# Side-chain replacements in a nanobody directed at a gamma-glutamylcyclotransferase family protein

The target was a gamma-glutamylcyclotransferase family protein from Spirurina.

Target sequence: MPNGTKGKIARMALVFVYGTLKRGEPNASVMTDLVTGMQRFAGTGRTVNAYPLIIASKYNIPFCLNKCGIGNRIRGELYEVDDQKLEILDKFEGHPTFYRRQSEEVEMDDGTVVTAWIYLLPKWTPNLLQNSTDYLESYNSNGPHNRPYVERENCQCLDDL

Starting nanobody, numbered sequentially like the target: QVQLQESGGGLVQAGGSLRLSCVASGRTIRNDLVVWFRQAPGKERKFVAAIFGEGTVYAESVKGRFTISRDNAKNTVHLQMNSLKPEDTAVYYCHSIELGTGKVYWGKGTQVTVSS

The two are predicted to dock like this:
Amino acid sequence: MPNGTKGKIARMALVFVYGTLKRGEPNASVMTDLVTGMQRFAGTGRTVNAYPLIIASKYNIPFCLNKCGIGNRIRGELYEVDDQKLEILDKFEGHPTFYRRQSEEVEMDDGTVVTAWIYLLPKWTPNLLQNSTDYLESYNSNGPHNRPYVERENCQCLDDL
Amino acid sequence: QVQLQESGGGLVQAGGSLRLSCVASGRTIRNDLVVWFRQAPGKERKFVAAIFGEGTVYAESVKGRFTISRDNAKNTVHLQMNSLKPEDTAVYYCHSIELGTGKVYWGKGTQVTVSS
């Protein structure tokens, strides 16, 4: 470690993603973009605690609701990210005013338990649940629920503006 | 056809200022994650700044000197660069990450040269 450079050692944090940021999902490039920070895929696993994971709203957004003990242990992916990437993810997720990240235990597929950040929806109205899926264990945009993620740029009414 | 066009580069003395613009055509980028990065000759691309909604992120090396902003009426993202240093010399690119599709659009870059 060079004394004279005064550089910071990159801090790496684990982030657990369960929705559109997963590999092959509609917003994966926000996670994997090479210039907005360091990231490394660290594996797959599931939350130790159960949470309600639903697809809801007219945009078919996956929401993981902050109601521990309800729903399922959630399958997802772990990434190691530096502080810069974490800041990008916070802006993308609207943390802390929309989603709020918190530390949770995740059991990796090999049985190892790690602590990772997860973005959870802290508040919702009953109307969110009126047209939601049942509680999911895993999310894929093109999964059997027939509620694919709705892209804002793919909405013709927005293109007409 | 979606295109991003950077402008505003040039030659400037150290301590000076430049304002870069990234103008999109073919689609509206007001809801994209828009990123400025730079590449000096023979070096890797380096993050400079990003904007999404009202949120901004800056590389440590530019905090306090550069400001990213969005002009939604003109479908444009700006990078105001103050207190420029020779180490800021690079080609500056914008790219735009289209949410929901994963598509990334790149500009052709604009040269910034800071002389001592």
């Amino acid at each position: 470690m060079p004394n004279g450079t005064k550089g910071k050692i990159a801090r790496m944090a684990l982030v657990f993603v369960y929705g559109t940021l997963k590999r092959g999902e509609p917003n994966a490039s926000v996670m994997t973009d090479l210039v907005t920070g360091m990231q490394r895929f660290a594996g797959t696993g599931r939350t130790v605690n159960a949470y309600p994971l639903i697809i809801a709203s007219k945009y078919n957004i996956p929401f993981c609701l902050n109601k521990c003990g309800i729903g399922n242990r959630i399958r997802g992916e772990l990434y190691e990210v530096d502080d810069q990437k974490l800041e990008i993810l916070d802006k993308f997720e609207g943390h802390p005013t929309f989603y709020r990240r918190q530390s949770e235990e995740v059991e990796m597929d090999d049985g190892t338990v790690v602590t990772a950040w997860i973005y959870l929806l802290p508040k919702w109205t009953p109307n969110l649940l009126q047209n939601s899926t049942d509680y999911l264990e895993s999310y894929n945009s093109n999964g059997p629920h027939n509620r694919p993620y709705v892209e804002r740029e793919n909405c013709q009414c927005l293109d007409d503006l | 056809q979606v295109q991003l066009q950077e402008s505003g580069g040039g030659l400037v003395q150290a301590g000076g200022s430049l304002r870069l613009s990234c103008v999109a055509s073919g689609r509206t980028i007001r809801n994209d994650l828009v990123v400025w990065f730079r590449q000096a000759p023979g070096k890797e691309r380096k993050f400079v700044a990003a904007i999404f909604g009202e949120g901004t992120v800056y590389a440590e090396s530019v905090k306090g000197r550069f400001t990213i902003s969005r002009d939604n009426a003109k479908n444009t993202v700006h990078l105001q660069m103050n207190s420029l240093k020779p180490e800021d010399t690079a080609v500056y690119y914008c790219h735009s990450i289209e949410l929901g599709t994963g598509k990334v659009y790149w500009g052709k870059g604009t040269q910034v040269t800071v002389s001592s």

Every structure and binding outcome described here was predicted by computation, and none was measured.

## 1. p.Ile97Thr

With p.Ile97Thr in CDR3, the nanobody was far less likely to bind, by the model. Ile97 had rested against the target's Asp33, whereas the variant could not be placed reliably. Threonine keeps the branched shape but is smaller and more polar, suggesting that isoleucine's nonpolar bulk mattered. The starting sequence remained the current lead.

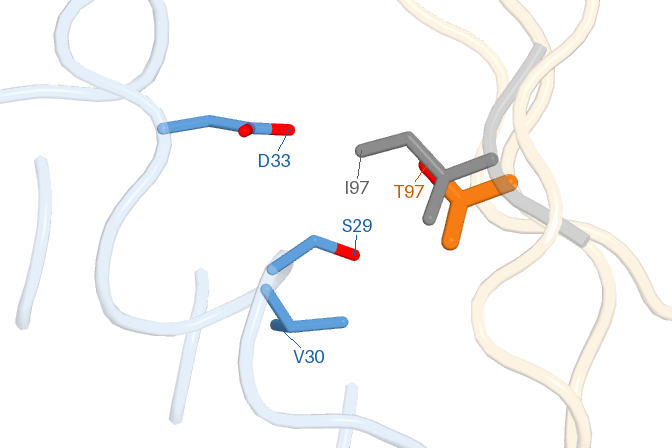
p.Ile97Thr near target Ser29, Val30 and Asp33, with the old side chain in gray, the new one in orange and target residues in blue. In every panel, a dashed line is a polar contact in that particular model; only those that persist from model to model count as bonds in the text.

## 2. p.Glu54Arg

The CDR2 replacement p.Glu54Arg left predicted affinity essentially unchanged and was not retained. Neither glutamate nor arginine made a consistent contact with the target, which probably explains why a full reversal of charge mattered so little.

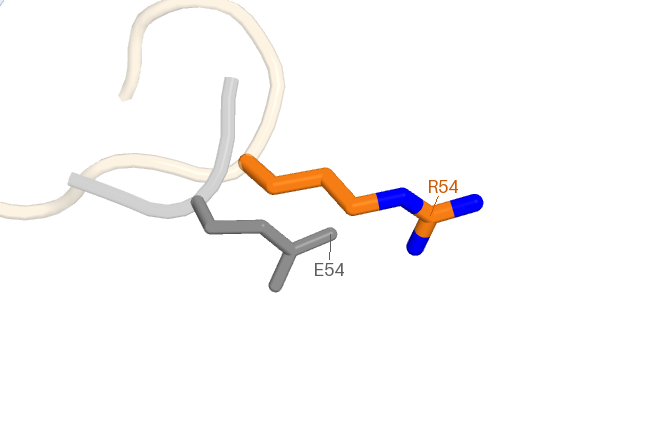
p.Glu54Arg, with no target residue near enough to be drawn.

## 3. p.Asn31Gln, p.Phe52Met, p.His95Ala and p.Gly102His

Combining p.Asn31Gln, p.Phe52Met, p.His95Ala and p.Gly102His gave a design expected to be a much weaker binder. In the current lead, Asn31 grazed the target's Arg152 and Glu153, Phe52 lay against Lys91 and Phe92, and His95 hydrogen-bonded to Asp33. The Gly102 backbone bonded to target Pro26 and Ser29. Alanine cannot reproduce the His95 bond, and histidine at 102 may have crowded a close approach, but no dependable complex emerged to separate these effects.

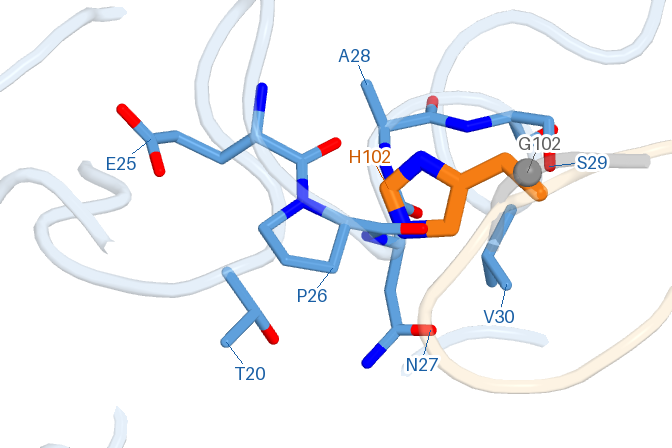
p.Gly102His, overlaid on the earlier design's pose, with target Thr20 and Glu25 to Val30.

## 4. p.Thr101Asn

Predicted affinity was about the same after p.Thr101Asn in CDR3. Thr101 had packed against the target's Glu151, while asparagine only brushed Pro26, and neighbouring Gly102 lost its backbone hydrogen bond to that proline. These losses did not explain the neutral outcome. Threonine was kept.

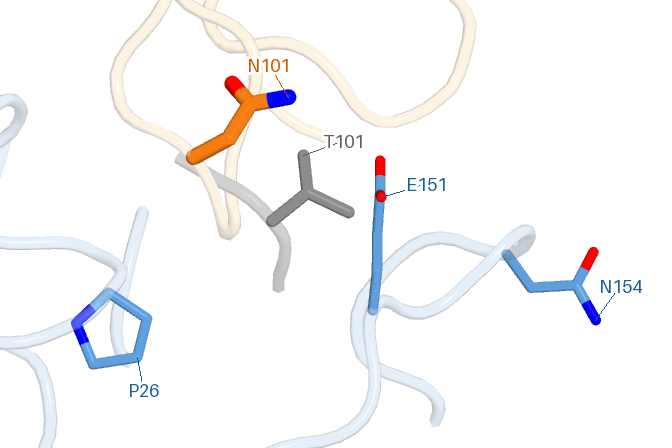
p.Thr101Asn beside target Pro26, Glu151 and Asn154.

## 5. p.Phe52Leu

The replacement p.Phe52Leu in CDR2 produced much higher predicted affinity, and this design became the current lead. Phenylalanine had contacted both Lys91 and Phe92 in a target helix. Leucine retained only Phe92, while the binder's Asn31 gained packing against target Glu153. A smaller hydrophobic side chain may have let the nanobody seat more comfortably, although the contacts alone hardly accounted for so large a gain.

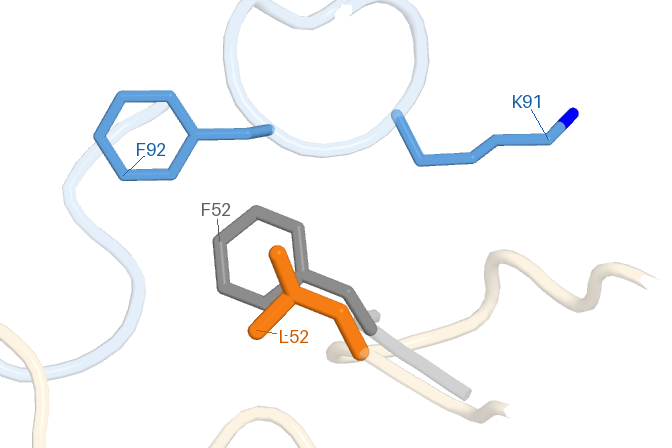
p.Phe52Leu with target Lys91 and Phe92.

## 6. p.Leu52Phe, p.Gly55Thr, p.His95Arg and p.Leu99Met

A design carrying p.Leu52Phe, p.Gly55Thr, p.His95Arg and p.Leu99Met had far lower predicted affinity and was discarded. Leu52 and Leu99 had both packed on target Phe92, Gly55 had skimmed Lys91, and His95 had bonded to Asp33 while lying against Val35. The variant had no trustworthy pose. Restoring phenylalanine undid the preceding gain and probably contributed, but the other replacements could not be judged individually.

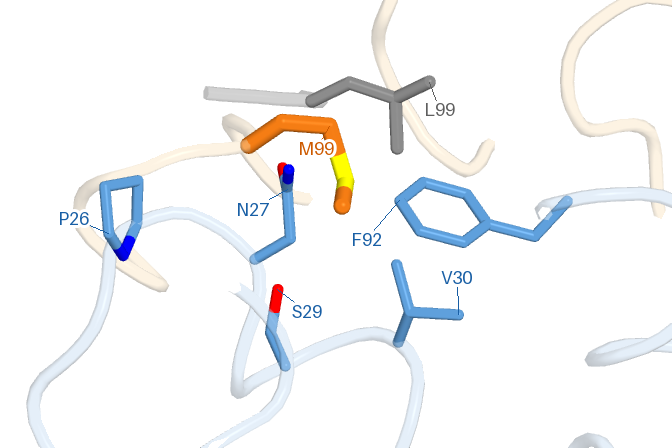
p.Leu99Met with target Pro26, Asn27, Ser29, Val30 and Phe92.

## 7. p.Arg30Tyr, p.Asn31Tyr, p.Thr56Asn and p.Thr101Ser

By the model, binding became much less likely with p.Arg30Tyr, p.Asn31Tyr, p.Thr56Asn and p.Thr101Ser. Asn31 had packed against target Glu153, and the other contacts had been glancing: Arg30 with Glu153, Thr56 with Lys91, and Thr101 with Pro26 and Glu151. Adjacent aromatic rings in CDR1, together with the loss of a positive charge, may have suited this acidic region poorly. With the complex unresolved, that remained conjecture.

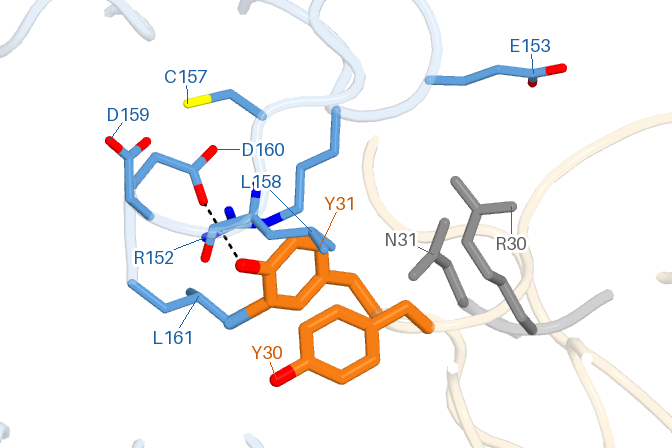
p.Arg30Tyr and p.Asn31Tyr with target Arg152, Glu153 and Cys157 to Leu161.

## 8. p.Asn31Ile, p.Leu52Ile, p.Ile97Trp and p.Gly100Lys

Together, p.Asn31Ile, p.Leu52Ile, p.Ile97Trp and p.Gly100Lys yielded a far weaker predicted binder. Beforehand, Asn31 met target Glu153, Leu52 met Phe92, Ile97 lay against Ser29 and Asp33, and the Gly100 backbone bonded to Asn27. No convincing arrangement was found afterwards. Tryptophan and lysine both added considerable volume where CDR3 approached the target closely, making crowding plausible, though no replacement was isolated.

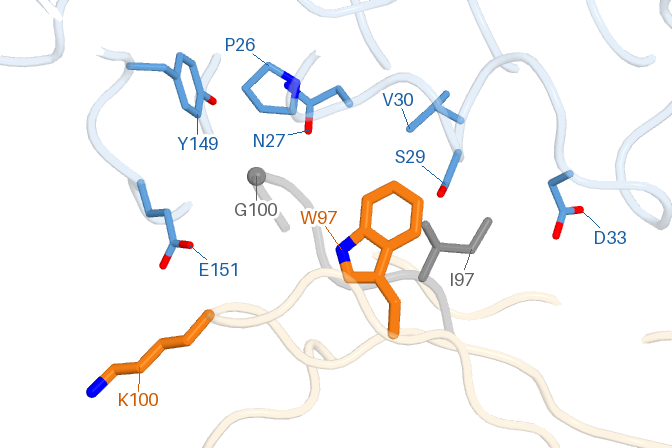
p.Ile97Trp and p.Gly100Lys, overlaid on the earlier design's pose, with target residues including Asn27, Ser29, Asp33 and Tyr149.

## 9. p.Glu54Arg

Repeated on the Leu52 background, p.Glu54Arg made no appreciable difference to predicted affinity. Once again, neither side chain engaged the target steadily, consistent with a position outside the working interface. The current lead kept Glu54.

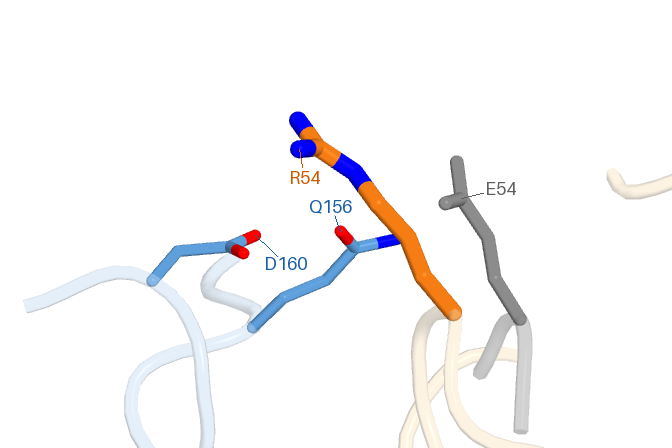
p.Glu54Arg with target Gln156 and Asp160.

## 10. p.Ala50Gln

Introducing p.Ala50Gln in CDR2 lowered predicted affinity sharply. Alanine had only just reached Ile88 of the target helix, and the glutamine variant could not be positioned with confidence. A light contact need not mean spare room: the longer, polar side chain probably fitted badly beside this hydrophobic residue. Alanine stayed.

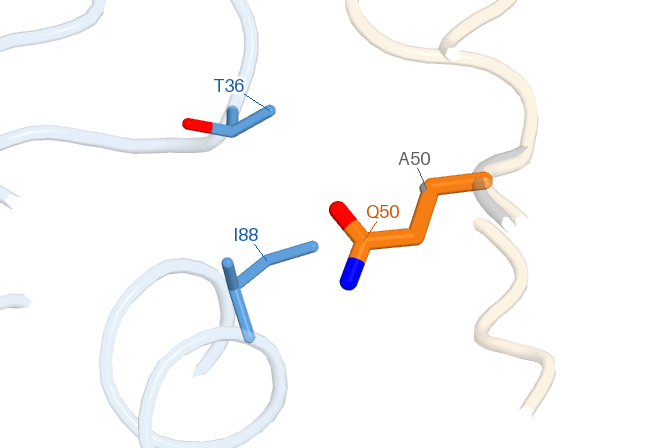
p.Ala50Gln, overlaid on the earlier design's pose, with target Thr36 and Ile88.

## 11. p.Gly102Ser

The design with p.Gly102Ser in CDR3 was expected to be a stronger binder and became the current lead. Glycine had bonded through its backbone to target Pro26 and Ser29. Serine kept the backbone bond to Pro26 and added side-chain hydrogen bonds to the backbone of Glu25 and Pro26, although the Ser29 bond was no longer seen. Elsewhere, binder Thr101 gained packing on target Glu151, and Asn31 lost its packing on Glu153. A small hydroxyl group seemed well suited to the exposed backbone of this target loop.

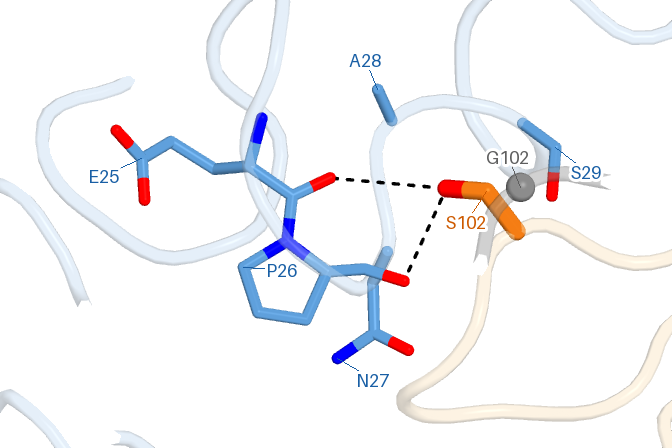
p.Gly102Ser with target Glu25 to Ser29.

## 12. p.Gly100Leu

After p.Gly100Leu, the model rated binding as far less likely, and the replacement was dropped. The backbone of Gly100 had hydrogen-bonded to target Asn27, whereas the leucine variant lacked a reliable pose. Glycine may have been needed for its small size or for a backbone conformation that other residues adopt poorly. Either reading also fitted design 8, which placed lysine here.

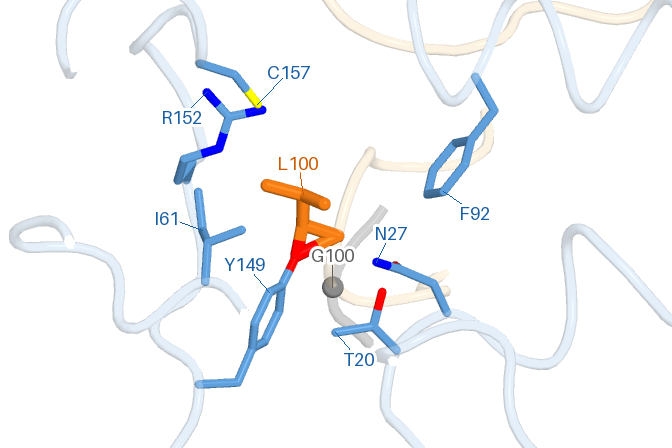
p.Gly100Leu with target residues including Asn27, Phe92, Tyr149 and Arg152.

## 13. p.Gly53Arg, p.Gly55Asp, p.Glu98Gln and p.Leu99Ile

Predicted affinity was higher with p.Gly53Arg, p.Gly55Asp, p.Glu98Gln and p.Leu99Ile, and all were carried into the current lead. In CDR2, Arg53 lightly touched target Lys91, Phe92, Leu158 and Asp159, where glycine had made no steady contact. Asp55 packed against Lys91, which glycine had merely grazed, and brought a complementary charge.

In CDR3, Ile99 preserved leucine's packing on target Phe92, and Gln98 formed a hydrogen bond to Glu153. Glu98 had lacked a steady partner in the preceding lead and had sat near the like-charged Glu153 in the starting design, so a neutral amide able to donate a hydrogen bond made chemical sense. The gain nevertheless belonged to the set as a whole.

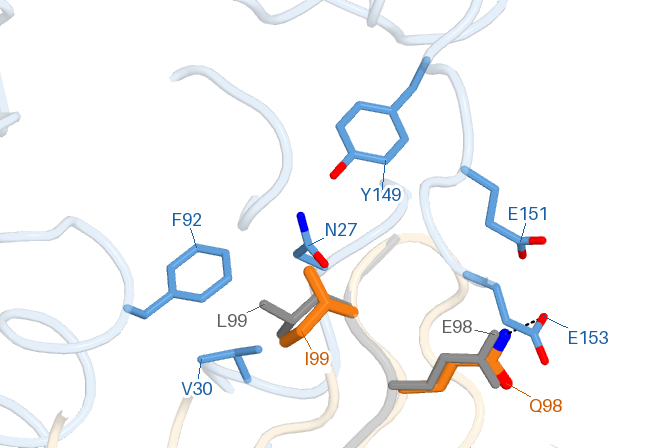
p.Leu99Ile and p.Glu98Gln with target residues including Phe92, Tyr149, Glu151 and Glu153.

## 14. p.Tyr58Arg

With p.Tyr58Arg in CDR2, the nanobody was expected to bind about as well as the current lead. Neither residue contacted the target consistently. The binder's Asn31 gained a hydrogen bond to the backbone of target Glu153, but this brought no evident benefit, and Tyr58 was retained.

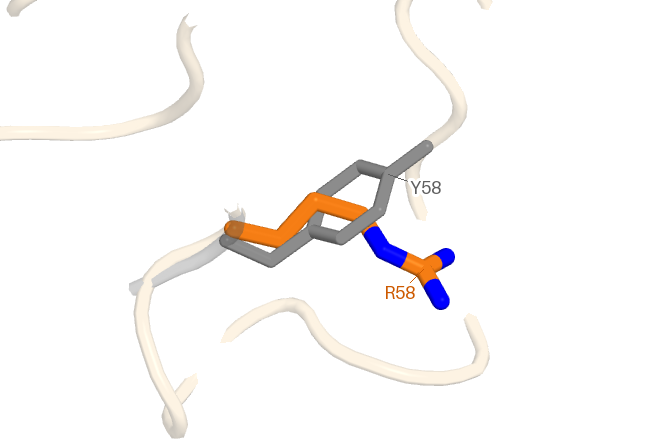
p.Tyr58Arg, with no target residue within drawing distance.

## 15. p.Asn31Leu, p.Asp55Tyr, p.Gly100Arg and p.Thr101Ile

The set p.Asn31Leu, p.Asp55Tyr, p.Gly100Arg and p.Thr101Ile resulted in much lower predicted affinity. Asn31 had brushed target Arg152, Glu153, Cys155 and Leu158, and Asp55 had packed on Lys91. Gly100 and Thr101 had made backbone hydrogen bonds to Asn27 and Pro26, respectively, with Thr101 also against Glu151. No credible complex remained. Losing Gly100 was a likely contributor, given design 12, though the others may have added to the decline.

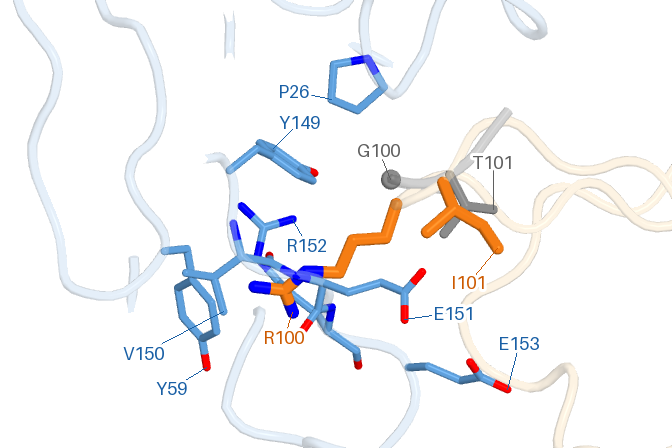
p.Gly100Arg and p.Thr101Ile, overlaid on the earlier design's pose, with target Pro26, Tyr59 and Tyr149 to Glu153.

## 16. p.Arg27Gly, p.Val57Ala, p.Tyr58Phe and p.Ser102Asp

A much weaker binder was predicted from p.Arg27Gly, p.Val57Ala, p.Tyr58Phe and p.Ser102Asp. Arg27 had formed a salt bridge with target Glu153, and Val57 had packed against Glu87, Ile88 and Lys91, while Tyr58 had no steady partner. Ser102 had bonded to the target backbone at Glu25, Pro26, Ala28 and Ser29. Glycine cannot form the salt bridge, alanine offers less packing surface, and aspartate cannot ordinarily donate a side-chain hydrogen bond. Any of these could explain why the variant found no dependable pose.

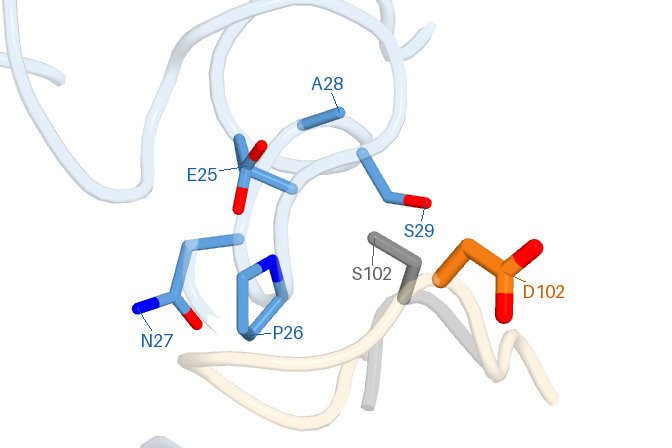
p.Ser102Asp, overlaid on the earlier design's pose, with target Glu25 to Ser29.

## 17. p.Arg30Lys, p.Tyr58Asp, p.Ile97Lys and p.Ser102Ala

The design bearing p.Arg30Lys, p.Tyr58Asp, p.Ile97Lys and p.Ser102Ala was far less likely to bind, by the model, and was set aside. Arg30 had rested on target Gln156 and Ile97 on Asp33, with Tyr58 uninvolved. The variant's placement was uncertain. Alanine removed the hydroxyl through which Ser102 gripped the target loop, and lysine at 97 did not rescue the design despite its charge complementing Asp33. Individual effects were again inseparable.

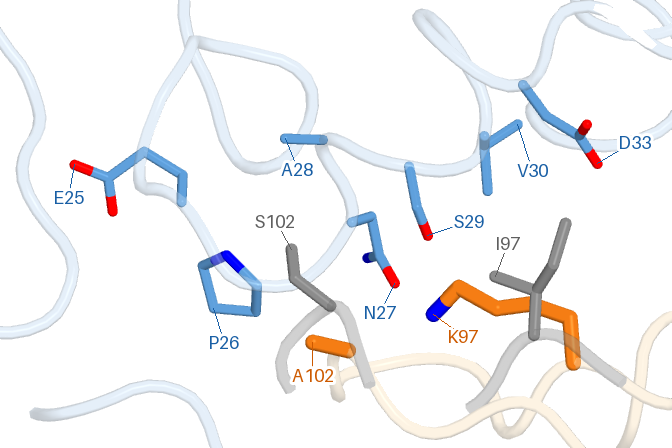
p.Ser102Ala and p.Ile97Lys with target Glu25 to Val30 and Asp33.

## 18. p.Val57Tyr

Predicted affinity fell steeply with p.Val57Tyr in CDR2, so valine was kept. Val57 had packed against Glu87, Ile88 and Lys91 of the target helix. Tyrosine retained Glu87 and Ile88 but exchanged Lys91 for Gln84, and framework Phe47 of the binder lost its contact with Ile88. The larger ring apparently disturbed the fit of a neighbour as well as changing its own.

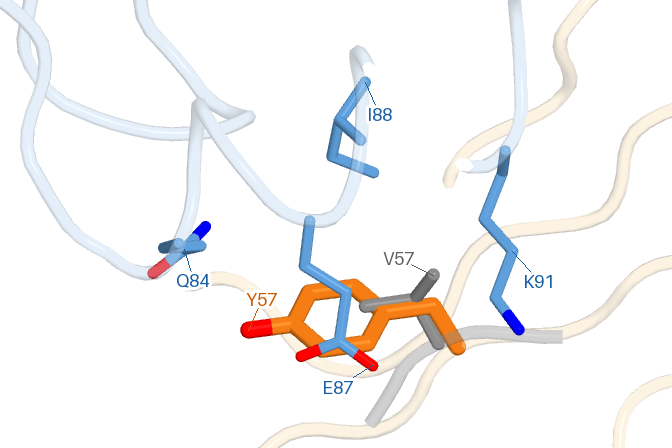
p.Val57Tyr with target Gln84, Glu87, Ile88 and Lys91.

## The final design and the preferences of the target

Design 13 was the best overall, combining p.Phe52Leu, p.Gly53Arg, p.Gly55Asp, p.Glu98Gln, p.Leu99Ile and p.Gly102Ser. Its predicted affinity was far higher than that of the starting nanobody, and its interface was modelled with confidence.

Final sequence: QVQLQESGGGLVQAGGSLRLSCVASGRTIRNDLVVWFRQAPGKERKFVAAILREDTVYAESVKGRFTISRDNAKNTVHLQMNSLKPEDTAVYYCHSIQIGTSKVYWGKGTQVTVSS

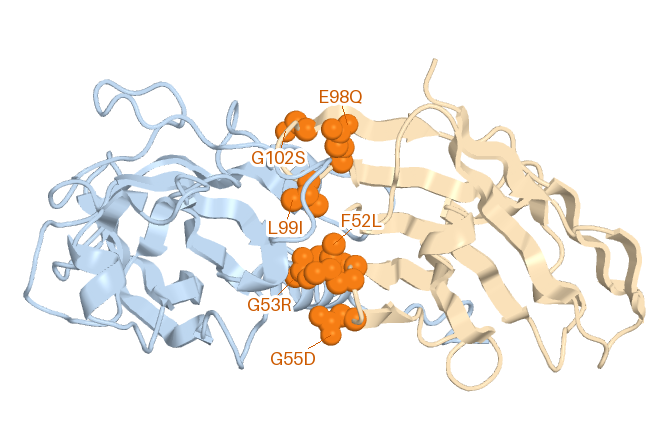
The whole final complex, with the target in pale blue, the binder in pale orange and side chains differing from the start as orange spheres.

Along the target helix from Gln84 to Phe92, the predictions favoured moderately sized aliphatic side chains: Leu52 and Ile99 against Phe92, and Val57 against Glu87, Ile88 and Lys91, with a small Ala50 nearby. At the target's Glu25 to Ser29 segment, they favoured close hydrogen bonding to the backbone, supported by Gly100 and the hydroxyl of Ser102. Ile97 and His95 met target Asp33 through packing and a hydrogen bond, respectively.

Target Glu153 was served by positive or neutral hydrogen-bond donors, Arg27 and Gln98, and Lys91 by Asp55, although none of these was tested alone. The binder's Val35, Phe37, Arg45, Phe47 and Trp106, never varied, covered target Val35 and Thr36.

The predictions argued against phenylalanine at binder position 52, glutamine at 50, tyrosine at 57, threonine at 97 and bulky side chains at 100, while arginine at 54 or 58 made little difference. Overall, they favoured compact side chains that preserved the close fit, with polar groups placed where the target offered a partner.